# A nanobody against a bacterial DUF2442 protein

The nanobody covered a surface of a bacterial DUF2442 domain-containing protein where acidic side chains lay among exposed phenylalanines, spread over helices and their adjoining loops. All structures were predicted, and every change in binding was judged by computation on those structures rather than measured.

Target sequence: MSMLKIVDVKHLENYELQLVFNDETIVIVDLKNELDGPIFAPLRELNYFQSVSLDADTGTISWSNGADFAPEFLKELGKDSKVYQEAPAL

Starting nanobody: QVQLVESGGGLVQAGGSLKVSCAASGRLFRVMNMAWFRQAPGKEREFVSGISSDGTTIYADSVKGRFTISRDNTKNTVSLQMDSLKPEDTAVYYCAAEKGTLRPDLTPDDFDYWGQGTQVTVSS

This is the structural model for those sequences.
Amino acid sequence: MSMLKIVDVKHLENYELQLVFNDETIVIVDLKNELDGPIFAPLRELNYFQSVSLDADTGTISWSNGADFAPEFLKELGKDSKVYQEAPAL
Amino acid sequence: QVQLVESGGGLVQAGGSLKVSCAASGRLFRVMNMAWFRQAPGKEREFVSGISSDGTTIYADSVKGRFTISRDNTKNTVSLQMDSLKPEDTAVYYCAAEKGTLRPDLTPDDFDYWGQGTQVTVSS
Repeated sequence: MSMLKIVDVKHLENYELQLVFNDETIVIVDLKNELDGPIFAPLRELNYFQSVSLDADTGTISWSNGADFAPEFLKELGKDSKVYQEAPAL
Repeated sequence: QVQLVESGGGLVQAGGSLKVSCAASGRLFRVMNMAWFRQAPGKEREFVSGISSDGTTIYADSVKGRFTISRDNTKNTVSLQMDSLKPEDTAVYYCAAEKGTLRPDLTPDDFDYWGQGTQVTVSS
């Protein structure tokens, strides 16, 4: 695996997403504090936040207004949210 | 939270060189994409160059071949080496960071954190 990609996304509660990466890491991120600025502010509406989709071509999550997050950013952010889980042992 | 501080601006003659630097604070710098924008008087802020967390670079056509962006994740810095400077390069140069993916069509609205800018003046 040469590039980090998100292979699955699931909305949990509020602004929490469960993400599965191509290295088998599972991360639960809380994006509540990341929704500032013009491109992200619309995501504060929970119905819109729930519309997150996985773009298989880019390997990340995105919303219809063009908002996205880099996979590396989301993985690192998940370590801060205290719900981080490491990839399964081999 | 990322705080960005630019430095290294100044006055230089046309054809000269100048290096501007951006010092970043925060643990997430290493995983963020960084960019330089510039704003000339009476103009909109325009994209100059970007560098991804893994070191992939993008340049605006107007600076391609003359400017070189680099980053040092150990020192938390991003630098822009500007060679063959022209009077039309005169602007305030801003360092910016984004949480999203790096693309050639980025606008200022795509970036979440900004420095205060450093003035670059190229005399004819």

Residues were numbered sequentially along each chain, not by an antibody scheme. At the start, the binder's CDR1 lay along the helix bearing target E72, F73 and E76. In CDR3, binder K99 rested against target F40, F69 and F73, formed a salt bridge with E34, and hydrogen-bonded to the backbones of E34 and A70. Each mutant was made from, and compared with, the best design so far, called the parent.

## The CDR3 rim and the polar contacts

The D109V mutant, altered in CDR3, was predicted to bind the target about as well as the parent. The aspartate had only grazed target P38 and I39, whereas valine settled against P38. A nonpolar side chain suits a proline ring, but this peripheral contact apparently added little, and the parent was kept.

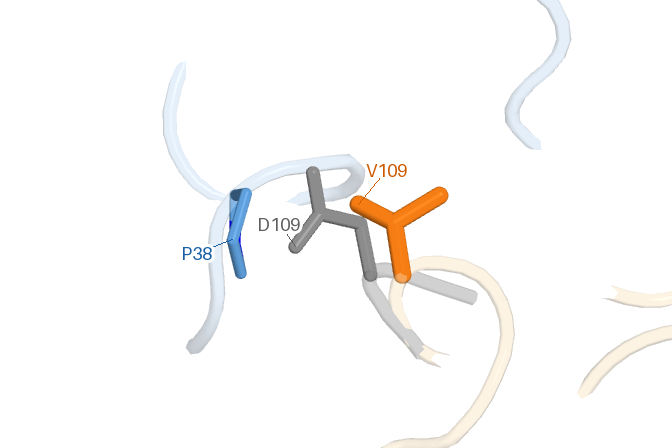
Binder mutation D109V beside target P38, with the old side chain gray, the new one orange and target residues blue. Here and below, any dashes link polar atoms that lie close in one sampled model; the text counts only contacts that most of the models share.

Carrying R27Y in CDR1 and D112W in CDR3, the next mutant was modelled as associating far less readily than the parent. Binder R27 had formed salt bridges with target E76 and D80, and D112 had lain against F40. The mutant could not be placed reliably, so its contacts were unknown. Tyrosine lacks arginine's charge and tryptophan may have crowded F40, but either mutation could have been responsible.

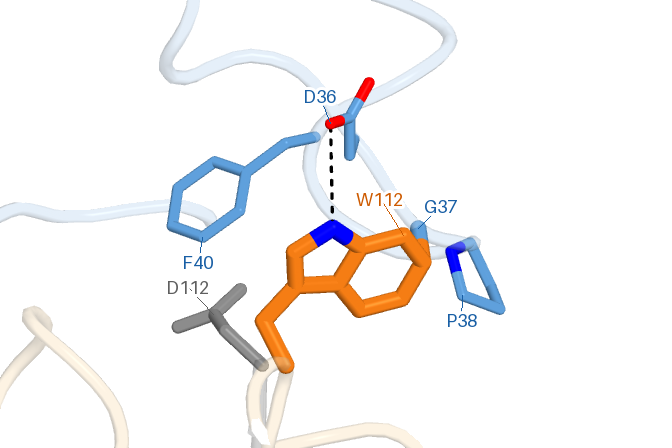
Binder mutation D112W with target D36, G37, P38 and F40.

For T101N with D112I, both in CDR3, the computed outcome was a large loss. Binder T101 had nestled against target D68, hydrogen-bonding to it through both backbone and side chain. No dependable model of the mutant emerged. Asparagine can also donate hydrogen bonds, though with a different reach, and its effect could not be separated from that of isoleucine replacing the aspartate beside F40.

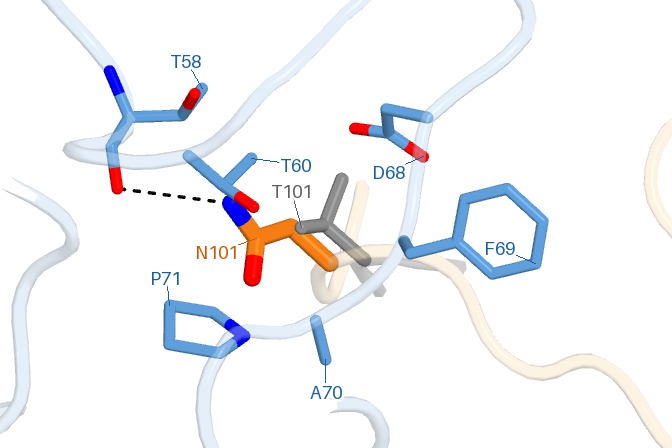
Binder mutation T101N with target T58, T60, D68, F69, A70 and P71.

Given D109Y, the binder was expected to roughly equal the parent. Where aspartate had made glancing contact, tyrosine lay against target P38 and I39 and hydrogen-bonded to the P38 backbone. As with valine, extra contact brought no predicted benefit, suggesting that this side chain mattered little. D109 stayed.

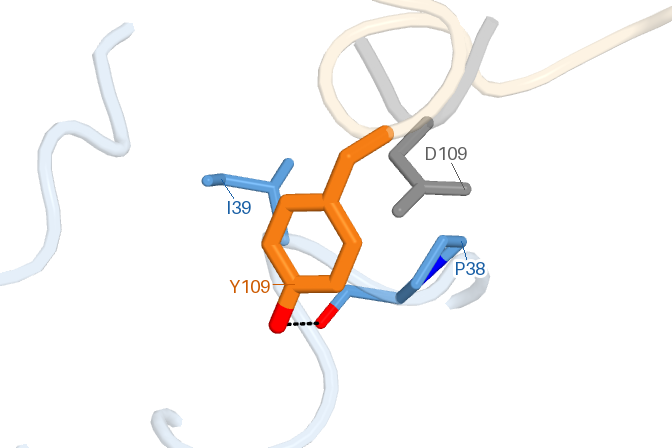
Binder mutation D109Y with target P38 and I39.

## Around the target's E72–E76 helix

G100A, in CDR3, was predicted to reduce binding. The glycine, between binder K99 and T101, had brushed target D68, F69 and A70, and the alanine mutant's position on the target was uncertain. Even a methyl group may have been too much here, or the loop may have needed a backbone shape that glycine adopts most easily.

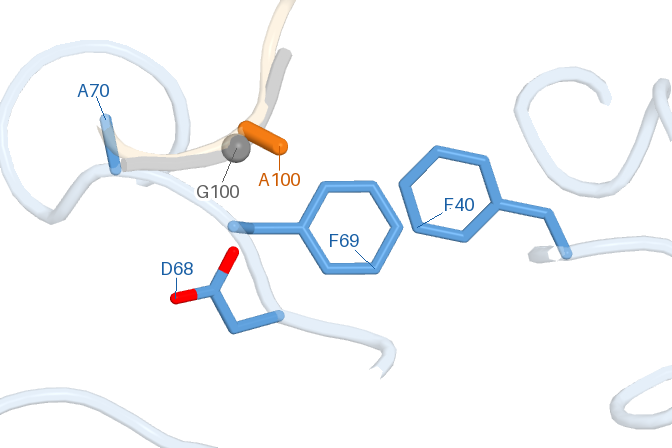
Binder mutation G100A with target F40, D68, F69 and A70.

V31K, in CDR1, made the modelled binder less sticky toward the target. Valine had fitted against target E72, F73 and E76, while lysine yielded no trustworthy arrangement. A positive charge might seem suited to the glutamates, but a compact nonpolar fit beside F73 was probably worth more.

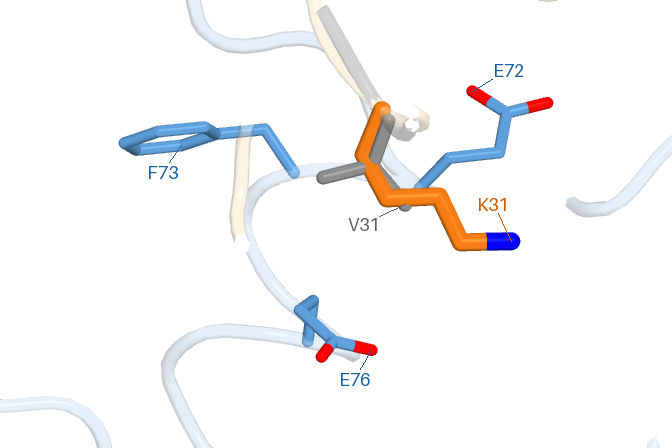
Binder mutation V31K with target E72, F73 and E76.

The neighbouring M32S mutant was predicted to be a far worse binder than the parent. Methionine had rested on target F73, and with serine the complex could not be modelled with confidence. A short polar side chain presumably could not cover the aromatic ring as the long, flexible methionine had.

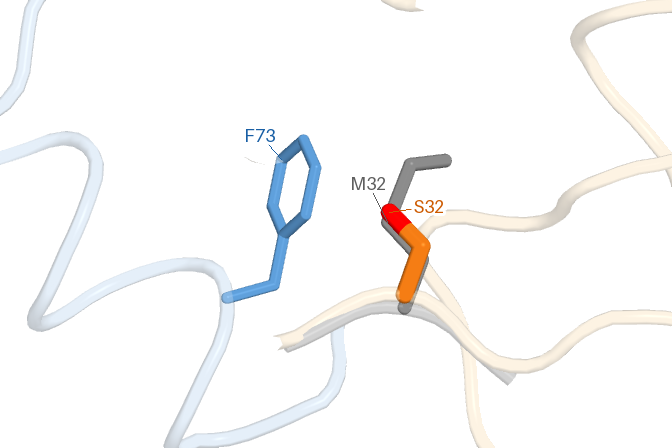
Binder mutation M32S with target F73.

With N33T in CDR1 and T56F in CDR2, the binder was computed to associate more readily than the parent. Neither position held a steady contact with the target before or after. Elsewhere, binder R103 gained a salt bridge with target D68 and T101 met A70, although binder D54 came near the like-charged E72. The effect was perhaps indirect, through loop positioning, and could not be assigned to either mutation. This mutant became the parent.

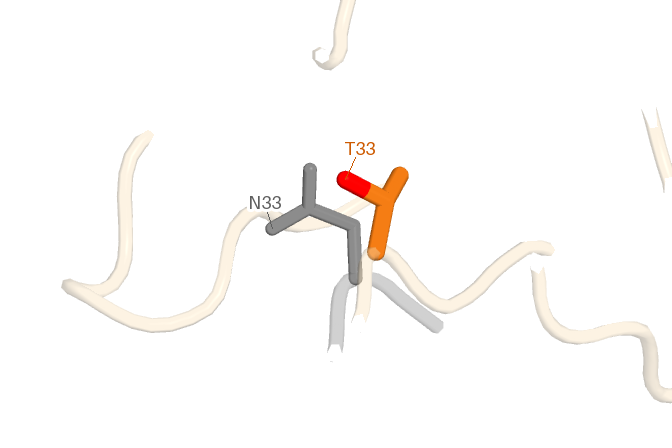
Binder mutation N33T, with no target residue close enough to be drawn.

Combining L28Y in CDR1 with G100A gave a large predicted loss. Leucine had lain against target F73 and E76, and the mutant had no reliable placement. G100A had already been unfavourable alone in the earlier parent, so the bulkier tyrosine may have added to the damage, but its share was not isolated.

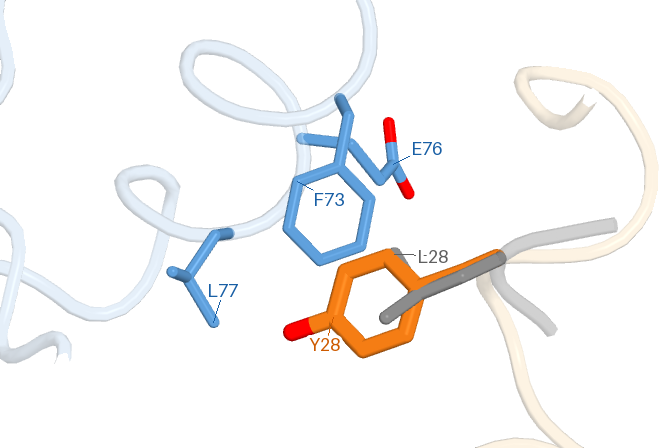
Binder mutation L28Y with target F73, E76 and L77.

## CDR3 beside target F40 and D68

Given E98H, near the start of CDR3, the mutant was expected to surpass the parent. Glutamate had made no lasting contact, whereas histidine leaned against target F40; binder T101 meanwhile lost its contact with A70. The ring contact may have helped, as may removing a negative charge near target D68. H98 was carried forward.

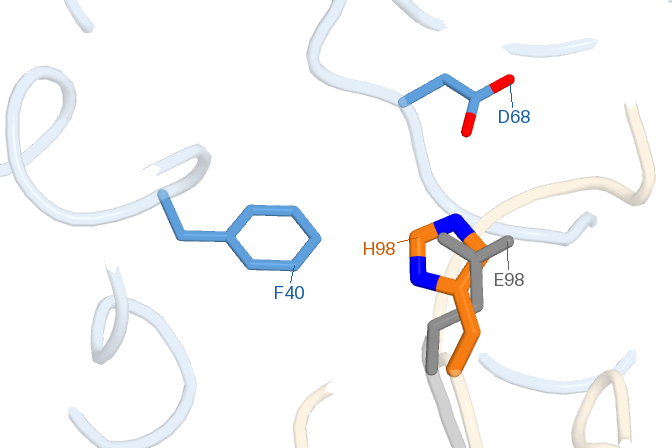
Binder mutation E98H with target F40 and D68.

H98K was predicted to leave binding about unchanged. Lysine traded the F40 contact for a salt bridge with target D68, while binder R103 lost its own bridge to D68 and T101 regained A70. The exchanges seemed to cancel. Since histidine and lysine served similarly through different contacts, shedding the glutamate was plausibly their shared advantage. The parent retained H98.

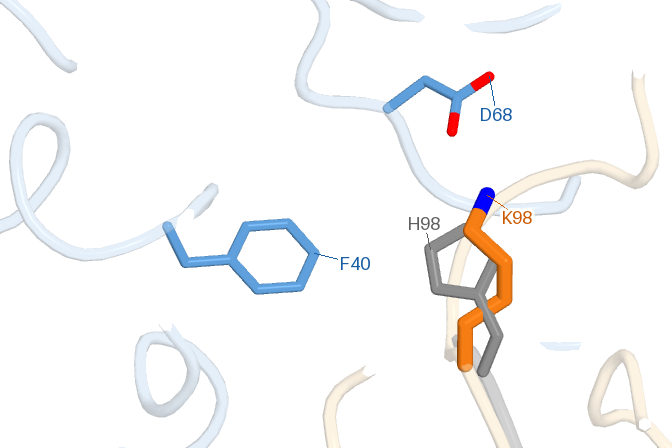
Binder mutation H98K with target F40 and D68.

G100S left the binder far less sticky in the prediction. Glycine's light contact with target D68, F69 and A70 gave way to an unresolved binding arrangement. Serine's hydroxyl offered no rescue, and together with alanine it suggested that this position tolerated no side chain, however small.

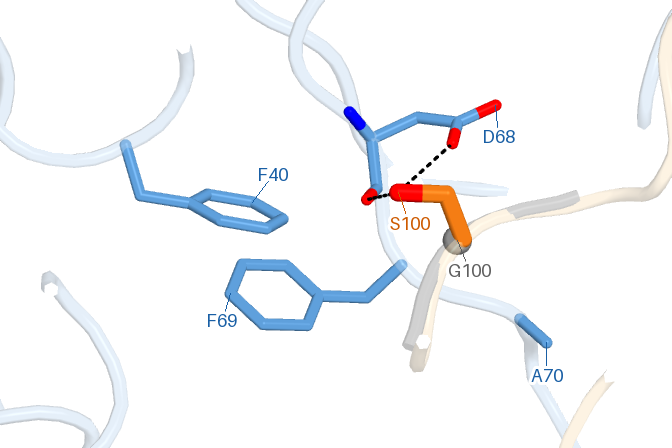
Binder mutation G100S with target F40, D68, F69 and A70.

The mutant with S53M in CDR2 and D112P in CDR3 was computed to be a far worse binder than the parent. Serine had skimmed target E72, and methionine pressed against it. Aspartate, by then only skirting target D36 and F40, gave way to a proline against D36, to which binder Y113 also gained a hydrogen bond. These added contacts did not explain the loss. Proline may have strained the loop, though the methionine could also have been at fault.

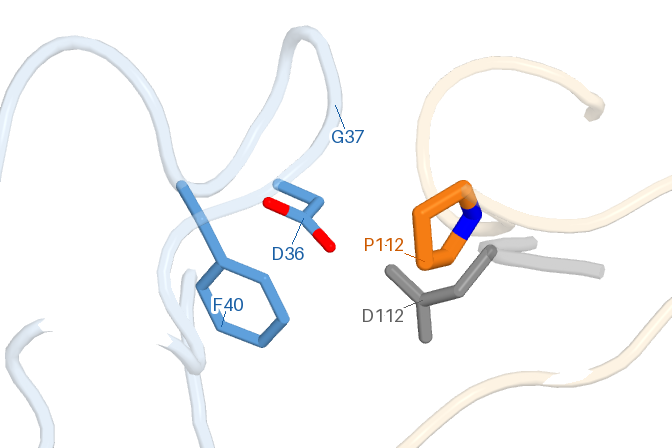
Binder mutation D112P with target D36, G37 and F40.

With V31I and H98L together, the binder was predicted to associate far less readily. Valine had contacted target E72, F73 and E76, and histidine F40, but no credible complex emerged for the mutant. Isoleucine may have overfilled a snug site, or position 98 may have needed a polar group; the pair left this open.

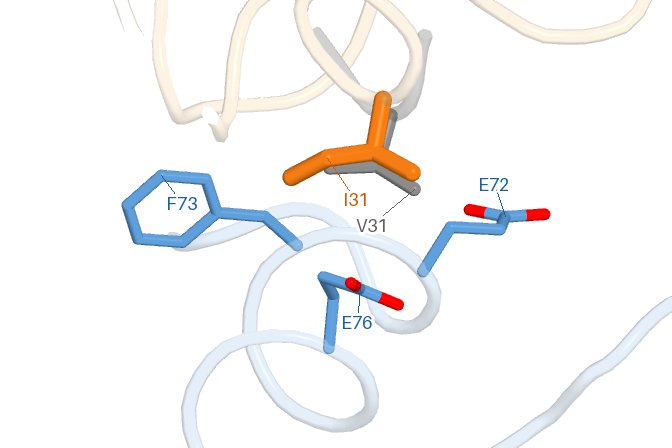
Binder mutation V31I with target E72, F73 and E76.

## The far end of CDR3 and target P38–I39

For F111V, the predicted outcome was a large gain. Phenylalanine had no persistent target contact, and valine only just reached target G37 and P38. However, binder D109 gained a backbone-to-backbone hydrogen bond with target I39, while the R103 bridge to D68 disappeared. The smaller side chain probably let the loop settle closer to the target. This mutant became the parent.

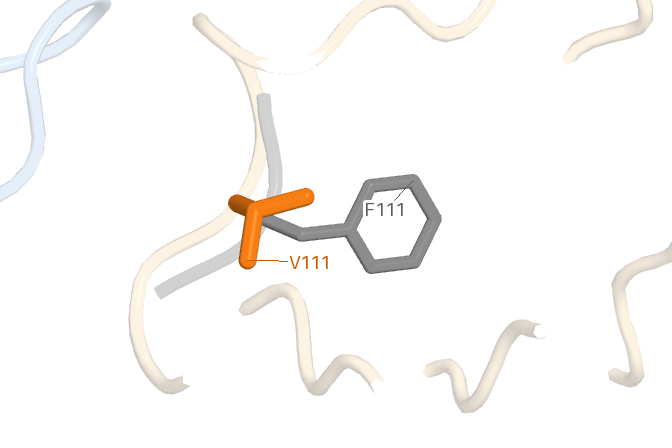
Binder mutation F111V, with no target residue near enough to be drawn.

Given T101I and the reversion V111F, the binder was expected to fall short of the parent. Isoleucine touched target T58 and A70 and kept the backbone hydrogen bond to D68, but lacked threonine's hydroxyl bond. Phenylalanine again made no steady contact, the D109 bond to I39 vanished, and the R103 bridge returned. The reversion alone could have accounted for the loss, so isoleucine's effect remained unclear.

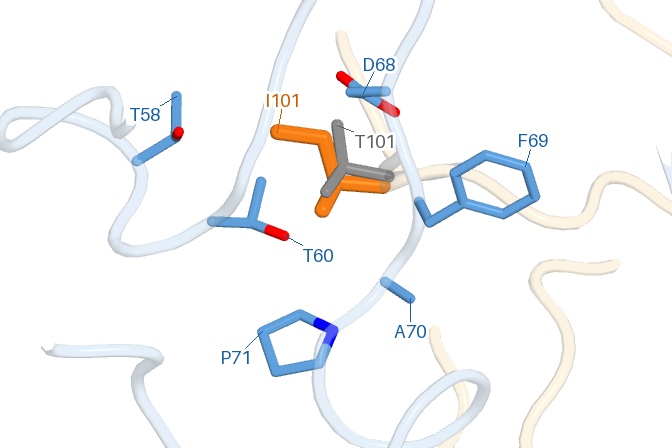
Binder mutation T101I with target T58, T60, D68, F69, A70 and P71.

R103T with D110I, both in CDR3, was predicted to reduce binding. Arginine had been in marginal contact with target G66, and threonine held no steady contact. Isoleucine lay against target I39, which aspartate had merely brushed. The contacts did not explain the decline, although losing a positive charge near an acidic surface may have contributed. The parent was kept.

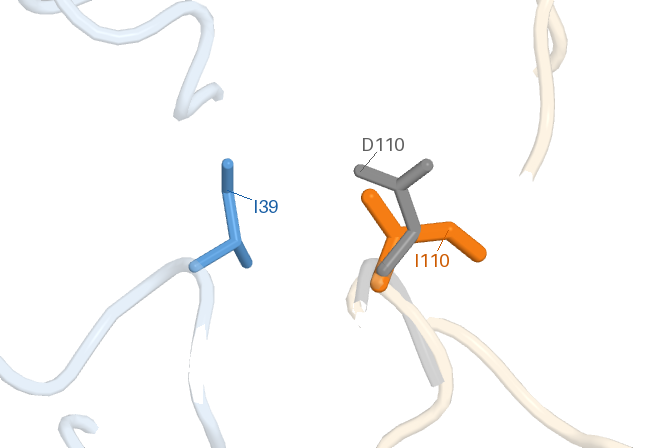
Binder mutation D110I with target I39.

## The whole interface

The best design carried N33T, T56F, E98H and F111V. It had a confidently modelled interface and was predicted to bind far better than the starting nanobody.

Final nanobody: QVQLVESGGGLVQAGGSLKVSCAASGRLFRVMTMAWFRQAPGKEREFVSGISSDGFTIYADSVKGRFTISRDNTKNTVSLQMDSLKPEDTAVYYCAAHKGTLRPDLTPDDVDYWGQGTQVTVSS

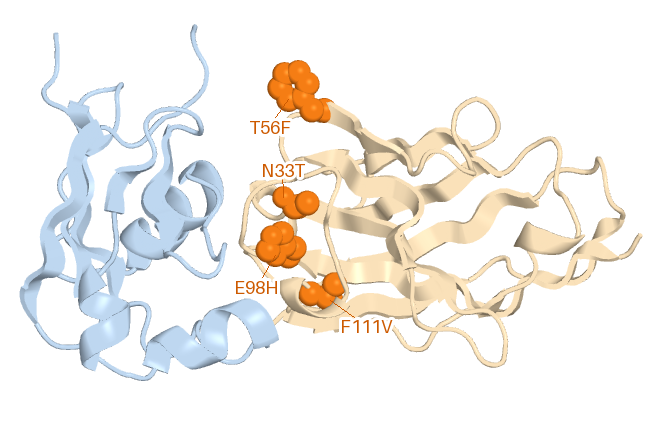
The final complex, with the target pale blue, the binder pale orange and the side chains that differ from the start as orange spheres.

The predictions favoured nonpolar cover for target F73, supplied by binder L28, V31 and M32, and positive charge at R27 and K99 facing target E76, D80 and E34. They favoured glycine at binder position 100, with T101 hydrogen-bonding to target D68 and D112 beside F40. Support was most direct for V31, M32 and G100; R27, L28, T101 and D112 were changed only in pairs, and K99 never.

At the margins, the models preferred histidine or lysine to glutamate at binder position 98, although the H98 contact with F40 was not among the final design's steady ones. They preferred valine to phenylalanine at 111, which went with a backbone bond to target I39, and favoured T33 and F56 as a pair. They argued against lysine at 31, serine at 32 and even small side chains at 100, and gave no reward for extra side-chain contact at 109.